# Reshaping a nanobody interface on RNA 3'-terminal phosphate cyclase

The target is RNA 3'-terminal phosphate cyclase from Acinetobacter baumannii, possibly a single domain of it. All structures and binding effects here are computed, not measured.

Target sequence: KRSFIKKWNLHKIIYRLEMRKSAEQIADHLAKDVNLYLSSQAVVDEYLADQLLLPLALGQGGEFTAQCISEHTRTQAAMIEKFIDCEIEFIELNPHHFHVKVKV

Starting nanobody: QVQLQESGGGLVQAGGSLRLSCAASGRTFSILAMGWFRQAPGTEREFVAAIIWSSDFEYYADSVKGRFTISIDKAKNTVYLQMNSLKPEDTAVYYCAAIVRRSYFSTYEYWGQGTQVTVSS

Modelled complex:
């Protein structure tokens, strides 16, 4: 529970995008910032990688680079694909770089 | 099944350049990514660079960033490694490798025979 709350309580851009539903234009601007960050190939840690899968699957998908893919993240990907029409791929380029692709 | 053939290795002086090529054949439609590794005698094989086939995301080892560039020609099923500003420590056998789609998690499954790169001081 604490680990789950800690993962969902990421101090970064994703949670700020979900704060105000009535402010759609402000949220759209923040979503562009998140997409720019991910497309820069910034390497995210295993906790952020775990937190990114569901928002991307519920949104328009995307790609990012993670430093590690945990068993929890693999399990979450399988659960997401069971309930959401998407494909989640993990590609290990080296021990410190995993490419993650969420296709919607 | 995928077959990989490297070419372009050779002897070059420090500061020089080489371009390696790796042509893929066989079931190439299944390729998700291609990469380059290298191994000097008495050392473990090390990652050099990789590229994602569909989206052109590029990955580099810190030791080669800014000097090496990976690229692909999808029409020829070929990956390239442009190596500039070569140093003697870049001397190694360079291997091409391919990642093909497996379920939800994929990594390098097919490897070339290697091509020798020797950088003299």
């Amino acid at each position: 529970k604490r680990s789950f709350i800690k993962k969902w309580n990421l101090h970064k851009i994703i949670y700020r995008l979900e704060m105000r539903k009535s402010a759609e234009q402000i949220a759209d601007h923040l979503a562009k910032d998140v997409n720019l960050y991910l497309s820069s190939q910034a390497v995210v840690d295993e906790y952020l990688a775990d937190q990114l899968l569901l928002p991307l699957a519920l949104g328009q998908g995307g790609e990012f680079t993670a430093q590690c893919i945990s068993e929890h993240t693999r399990t979450q990907a399988a659960m997401i694909e069971k309930f959401i029409d998407c494909e989640i791929e993990f590609i290990e380029l080296n021990p410190h770089h995993f490419h993650v692709k969420v296709k919607v | 099944q995928v077959q990989l053939q490297e070419s372009g290795g050779g002897l070059v002086q420090a500061g020089g350049s080489l371009r390696l090529s790796c042509a893929a054949s066989g079931r190439t439609f299944s390729i998700l990514a291609m990469g380059w590794f290298r191994q000097a005698p008495g050392t473990e094989r090390e990652f050099v660079a990789a590229i994602i086939w569909s989206s052109d995301f590029e990955y580099y080892a810190d030791s080669v960033k800014g000097r090496f560039t990976i690229s692909i020609d999808k029409a020829k099923n070929t990956v390239y490694l442009q190596m500039n500003s070569l140093k003697p420590e870049d001397t190694a056998v360079y291997y091409c490798a391919a990642i093909v789609r497996r379920s939800y998690f994929s990594t390098y499954e097919y490897w070339g025979q290697g091509t020798q790169v020797t950088v003299s001081s």

Residues are numbered sequentially along each chain, not by an antibody scheme. The nanobody sits on a target strand running from Ile88 to Asn94. CDR3 pairs with its edge through main-chain hydrogen bonds and reaches target Arg74 on a nearby helix, while CDR2 covers target Leu93, His99 and their neighbors. Each trial alters the template, meaning the best design so far, and is compared with it.

## The strand edge and nearby helix

Trial 1 changes binder Ile52, which rests on target Leu93 and His99, to Leu, and Ser106, whose main chain pairs with target Phe90 and Glu92, to Asn. In this variant, predicted recognition of the target is better, and it becomes the template. Both positions keep their contacts, while binder Ser55 loses a hydrogen bond to target Glu63, so the contacts do not explain the gain.

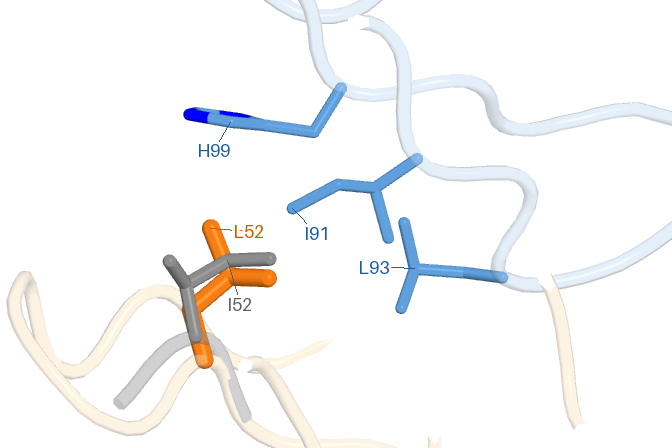
Ile52 to Leu beside target Ile91, Leu93 and His99, with the old side chain gray, the new one orange and target residues blue. Here and below, any dashes link polar atoms that lie close in one sampled model; the text goes by what most predictions agree on, which may be fewer bonds.

Trial 2 changes binder Phe105, nestled against target Arg74, Phe90, Glu92 and Phe98, to Glu, and Glu109, which has no steady contact, to Ala. The computed verdict is detrimental. Glu105 forms a salt bridge with Arg74 but leaves Glu92 and Phe98, and the charge pair may not repay the lost packing.

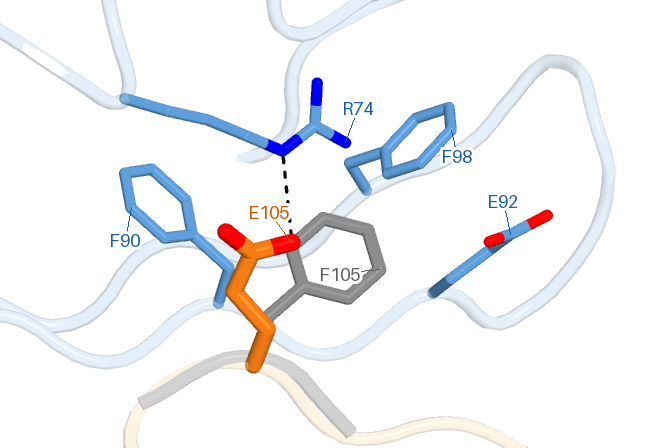
Phe105 to Glu among target Arg74, Phe90, Glu92 and Phe98.

Trial 3 changes binder Ala50 to Ser, Phe105 to Leu, Asn106 to Arg and Thr107 to Ile. Ala50 touches target Leu93, and the others line the strand edge, where Thr107 bonds to the main chain of target Glu92. With these in place, the model suggests far worse binding. No reliable pose emerges, so the cause cannot be traced.

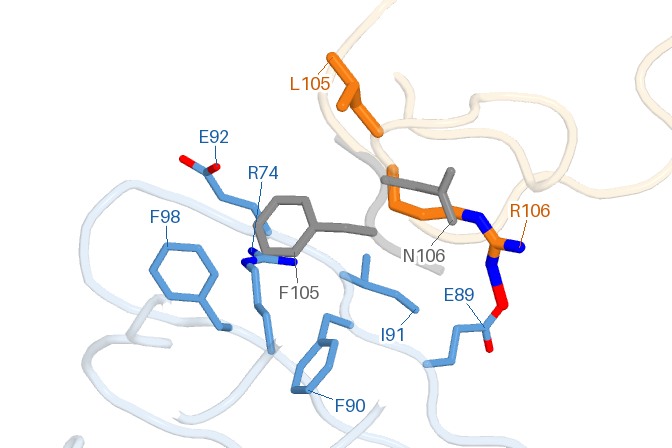
Asn106 to Arg and Phe105 to Leu near target Arg74, Phe90 and Glu92.

Trial 4 pairs Phe105 to Glu with Ser103 to Gly, at a binder position lacking steady contact. Predicted recognition is poorer. Gly103 grazes target Glu89, and Glu105 holds only target Arg74, again suggesting a cost for losing the ring.

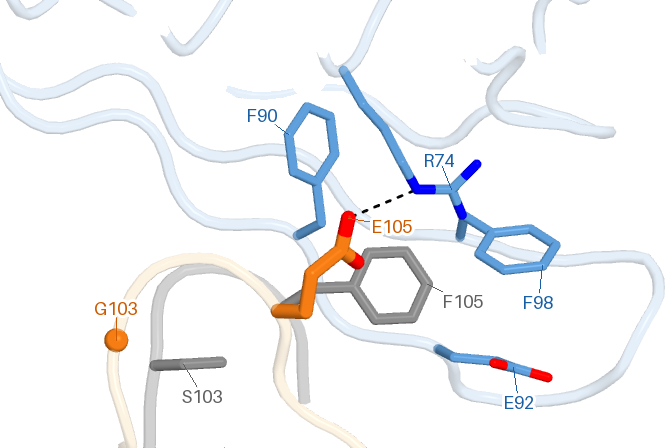
Phe105 to Glu and Ser103 to Gly, with target Arg74, Phe90, Glu92 and Phe98.

Trial 5 changes binder Tyr104, which lies against target Phe90 and pairs with its main chain, to Glu. The replacement is computed to be inconsequential and is not kept. The packing goes but the main-chain bond stays, so the tyrosine ring probably adds little.

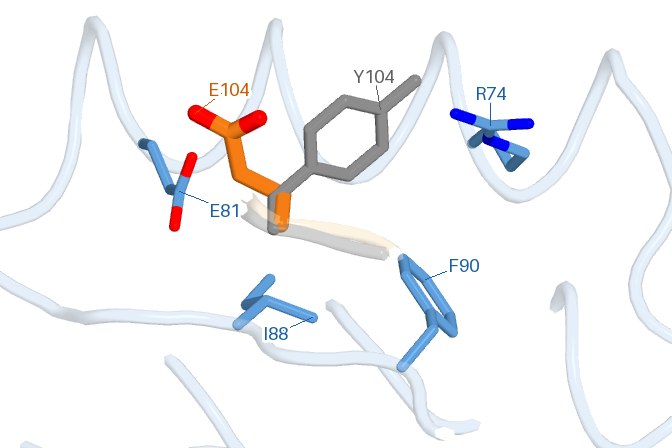
Tyr104 to Glu near target Arg74, Glu81, Ile88 and Phe90.

## Aromatic and charged contacts across both loops

Trial 6 changes binder Phe105, in its niche by target Phe90, to Trp, and Tyr108 to Leu. Tyr108 covers target Leu93 and hydrogen-bonds to its main chain. The nanobody is expected to bind far worse, and no dependable pose is found. Crowding at 105 or the missing ring at 108 could be responsible.

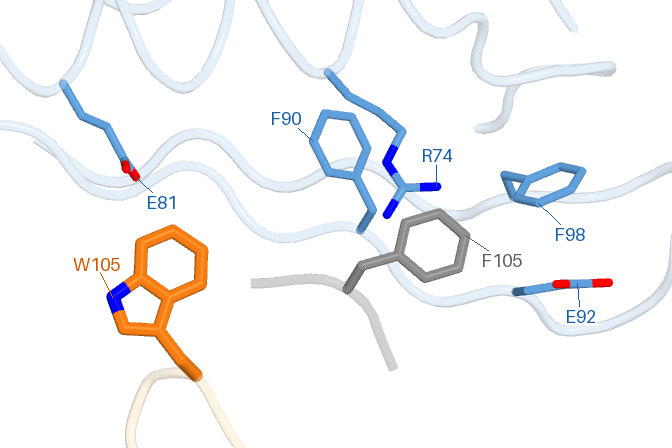
Phe105 to Trp, laid onto the template's pose, near target Arg74, Phe90 and Phe98.

Trial 7 changes binder Ala33 to Val, Ser55 to Ala, Tyr59 to Arg and Tyr108 to Asp. Ala33 and Ser55 only brush the target. Both tyrosines touch target Leu93, and Tyr59 also contacts target Thr65, His97 and His99. Predicted recognition is far poorer, with no settled pose. Placing charges around a hydrophobic leucine is a plausible cause.

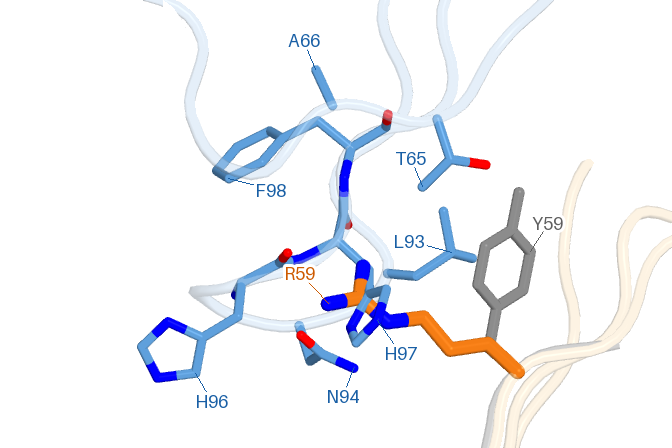
Tyr59 to Arg, laid onto the template's pose, near target Thr65, Leu93 and His97.

Trial 8 makes Phe105 to Glu alone, removing the binder ring from target Arg74, Phe90, Glu92 and Phe98. The computed verdict is detrimental. The salt bridge to Arg74 forms, but the Glu92 and Phe98 contacts vanish. This replacement is thus enough to lower the prediction, and could account for trials 2 and 4.

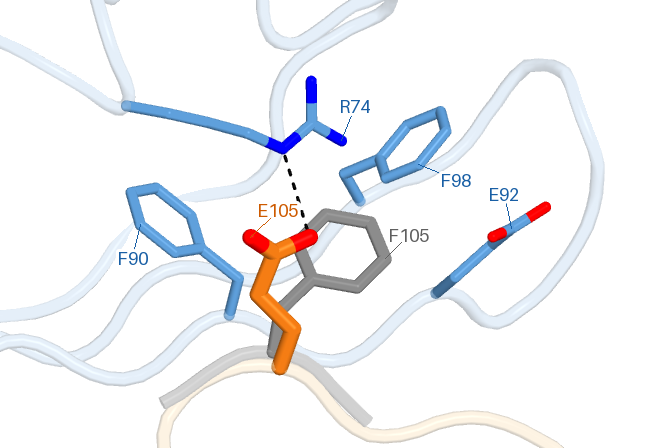
Phe105 to Glu on its own, beside target Arg74, Phe90, Glu92 and Phe98.

Trial 9 changes binder Ser54 to Asp, Tyr104 to Arg, Phe105 to Glu and Thr107 to Asn. Ser54 skims target Lys101, both rings touch target Phe90, and Thr107 bonds to target Glu92. The model suggests better binding, and all four replacements enter the template.

Asp54 forms a salt bridge with Lys101, and Glu105 with target Arg74. Arg104 keeps its main-chain bond and stretches past target Ala77 and Ala78 to pair with Glu81, while Asn107 barely reaches Glu92. Matching charges probably help, though no single replacement can be credited. Glu105 may be a cost that the others outweigh, or may fit better beside Arg104.

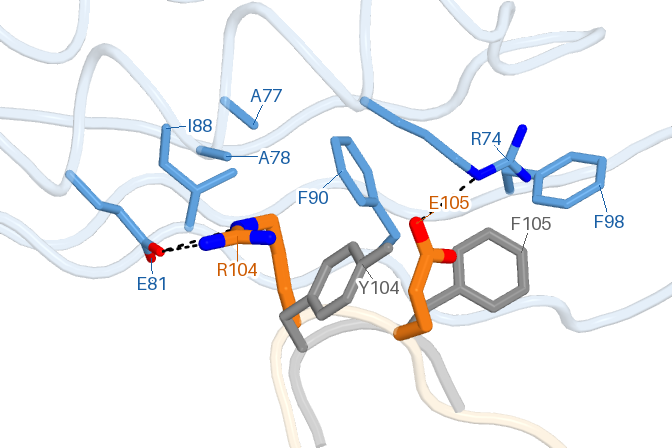
Tyr104 to Arg and Phe105 to Glu near target Arg74, Ala77, Ala78, Glu81 and Phe90.

## The sheet face

Trial 10 changes binder Phe57, which leans on target Gln41 and His99, to Ile. Predicted recognition is intact, and the template stands. Ile57 hardly touches either residue, suggesting that this packing is dispensable.

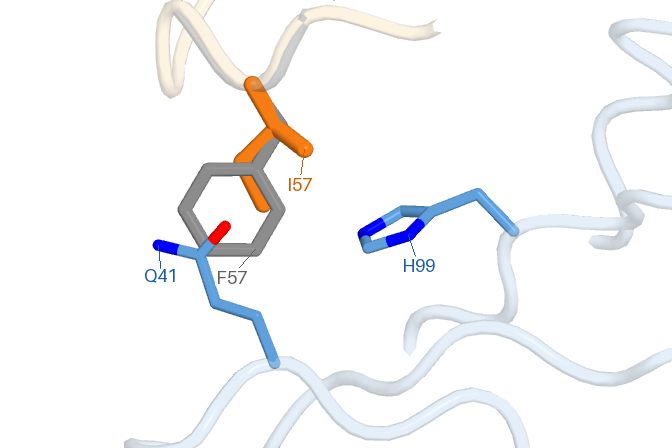
Phe57 to Ile beside target Gln41 and His99.

Trial 11 changes binder Asp54 to Gln, Ile99 to Arg, Arg101 to Met and Asn106 to Asp. Asp54 and Arg101 form salt bridges with target Lys101 and Glu89, Ile99 touches target Ile91, and Asn106 pairs with the strand. The computed verdict is strongly detrimental, with no credible pose. Removing salt bridges while putting a charge against Ile91 may be too much together.

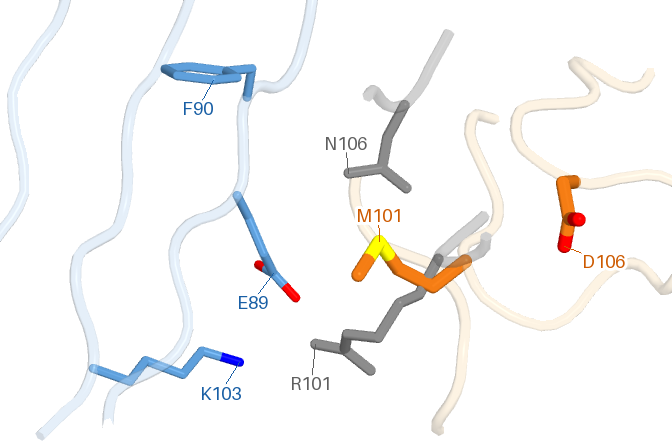
Arg101 to Met and Asn106 to Asp, laid onto the template's pose, near target Glu89, Phe90 and Lys103.

Trial 12 changes binder Leu52 to Gln, Arg101 to His, Glu105 to Val and Asn107 to Tyr. Leu52 spans target Ile91, Leu93 and His99, the charged residues pair with target Glu89 and Arg74, and Asn107 grazes target Glu92. Binding is expected to be far worse. Gln52 hydrogen-bonds to His99 but abandons Ile91 and Leu93, and His101 keeps only a hydrogen bond to Glu89. New packing by Val105 and Tyr107 apparently cannot offset the lost hydrophobic cover and salt bridges.

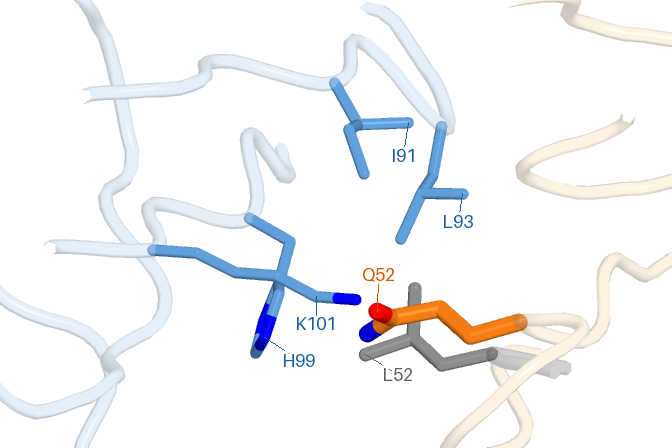
Leu52 to Gln among target Ile91, Leu93, His99 and Lys101.

Trial 13 changes binder Tyr59, which hydrogen-bonds to target Thr65 and His99 and touches Leu93 and His97, to Ile. Predicted recognition is unchanged, and Tyr59 stays. Ile59 loses the hydrogen bonds but keeps the Leu93 and His97 contacts, while binder Phe57 shifts onto Thr65 and Leu93. Nonpolar bulk seems sufficient here.

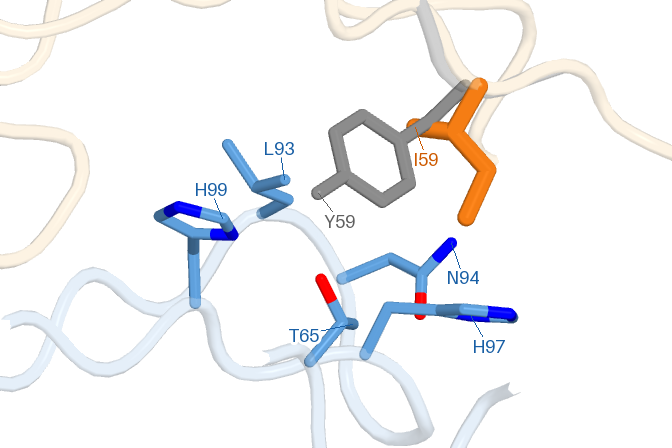
Tyr59 to Ile near target Thr65, Leu93, His97 and His99.

Trial 14 changes only binder Tyr108, the ring over target Leu93, to Glu. The computed verdict is strongly detrimental, and the model cannot place the nanobody with confidence. A carboxylate probably covers leucine poorly and may be repelled by target Glu92. Losing this tyrosine could also explain trials 6 and 7.

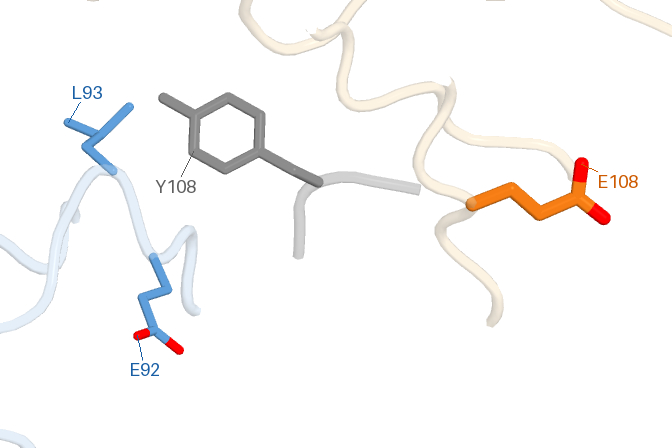
Tyr108 to Glu, laid onto the template's pose, beside target Glu92 and Leu93.

## The rim of the interface

Trial 15 changes binder Ser55, in faint contact with target Glu63, to Asp. Binding is expected to stay about the same, and the replacement is dropped. Asp55 takes over the salt bridge to target Lys101 from binder Asp54 and sits near the like-charged Glu63, so it seems merely to relocate an interaction.

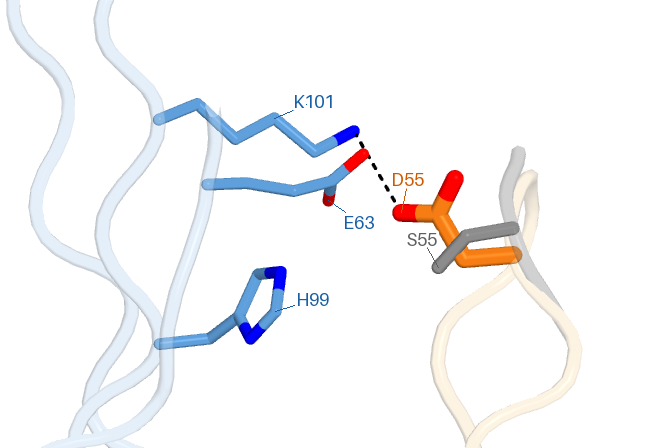
Ser55 to Asp near target Glu63, His99 and Lys101.

Trial 16 changes binder Leu32 to Met, Ser55 to Ala, Arg101 to Tyr and Tyr108 to His. The old residues meet target Ile91, Glu63, Glu89 and Leu93, respectively. Predicted recognition is far poorer, without a trustworthy pose. Losing Tyr108 is again a suspect, as is losing the salt bridge to Glu89.

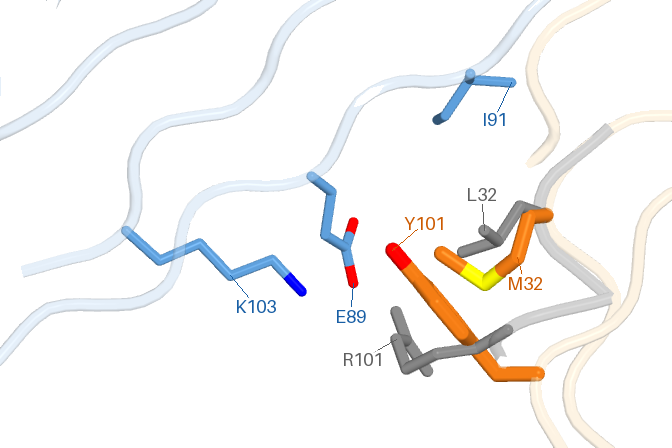
Arg101 to Tyr and Leu32 to Met, laid onto the template's pose, near target Glu89, Ile91 and Lys103.

Trial 17 changes binder Ser103, which has no steady target contact, to Gly. The computed verdict is beneficial, and Gly103 joins the template. It only grazes target Glu89, so contacts do not explain the gain. Glycine may let the loop bend more easily, a benefit that losing Phe105 could have masked in trial 4.

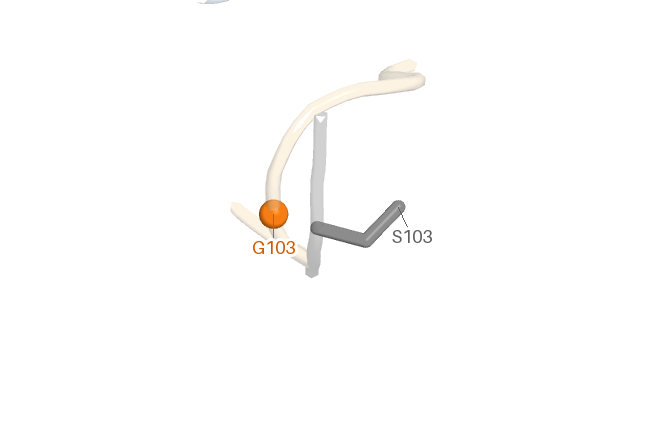
Ser103 to Gly, with no target residue close enough to be drawn.

Trial 18 changes binder Ser55 to Leu, Glu58 to Asp, Arg104 to Lys and Tyr108 to Phe. Ser55 and Glu58 skim target Glu63 and Gln41, Arg104 contacts target Ala78, Glu81 and Phe90, and Tyr108 holds target Leu93. The model suggests worse binding. Leu55 rests on Glu63 and Asp58 makes a main-chain bond to Gln41. Lys104 keeps its salt bridge but loses packing on Ala78 and Phe90, while Phe108 covers Leu93 without the hydrogen bond. Either loss may contribute.

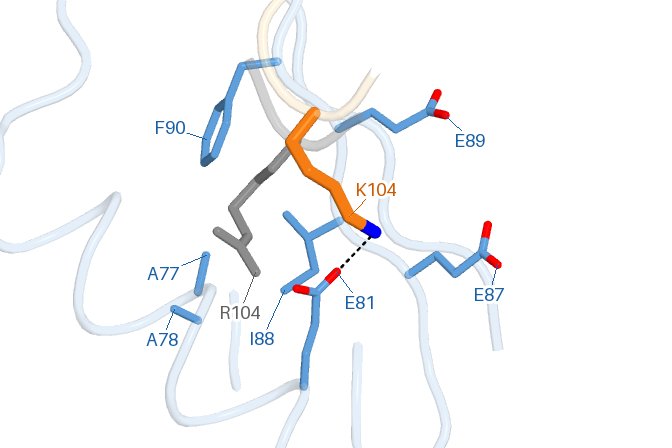
Arg104 to Lys near target Ala77, Ala78, Glu81 and Phe90.

## What the target wants

The best design comes from trial 17 and is predicted to bind far better than the start. It carries Leu52, Asp54, Gly103, Arg104, Glu105, Asn106 and Asn107.

Final nanobody: QVQLQESGGGLVQAGGSLRLSCAASGRTFSILAMGWFRQAPGTEREFVAAILWDSDFEYYADSVKGRFTISIDKAKNTVYLQMNSLKPEDTAVYYCAAIVRRGRENNYEYWGQGTQVTVSS

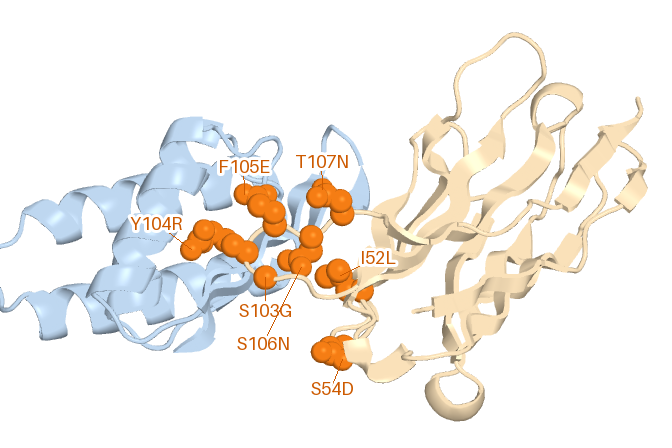
The final complex, with the target pale blue, the nanobody pale orange and side chains that differ from the start as orange spheres.

The predictions favor nonpolar cover over target Ile91 and Leu93, supplied by binder Leu32, Ala50, Leu52, Ile99 and Tyr108, with tyrosine or isoleucine at 59. Tyr108 has the clearest support, since every variant lacking it fares worse. The main chain at binder 104 and 106 pairs with the target strand throughout the well-defined poses, and glycine is favored just before it, at 103.

Around this core, the predictions favor complementary charges: binder Asp54 for target Lys101, Arg101 for Glu89 and Arg104 for Glu81, although these are supported only in combination. Position 105 takes phenylalanine, or glutamate facing target Arg74 when accompanied by the other replacements of trial 9. Binder positions 55 and 57 appear tolerant. The models argue against a negative charge at 108, against stripping hydrophobic cover from the strand, and against trading a well-packed ring for a lone salt bridge.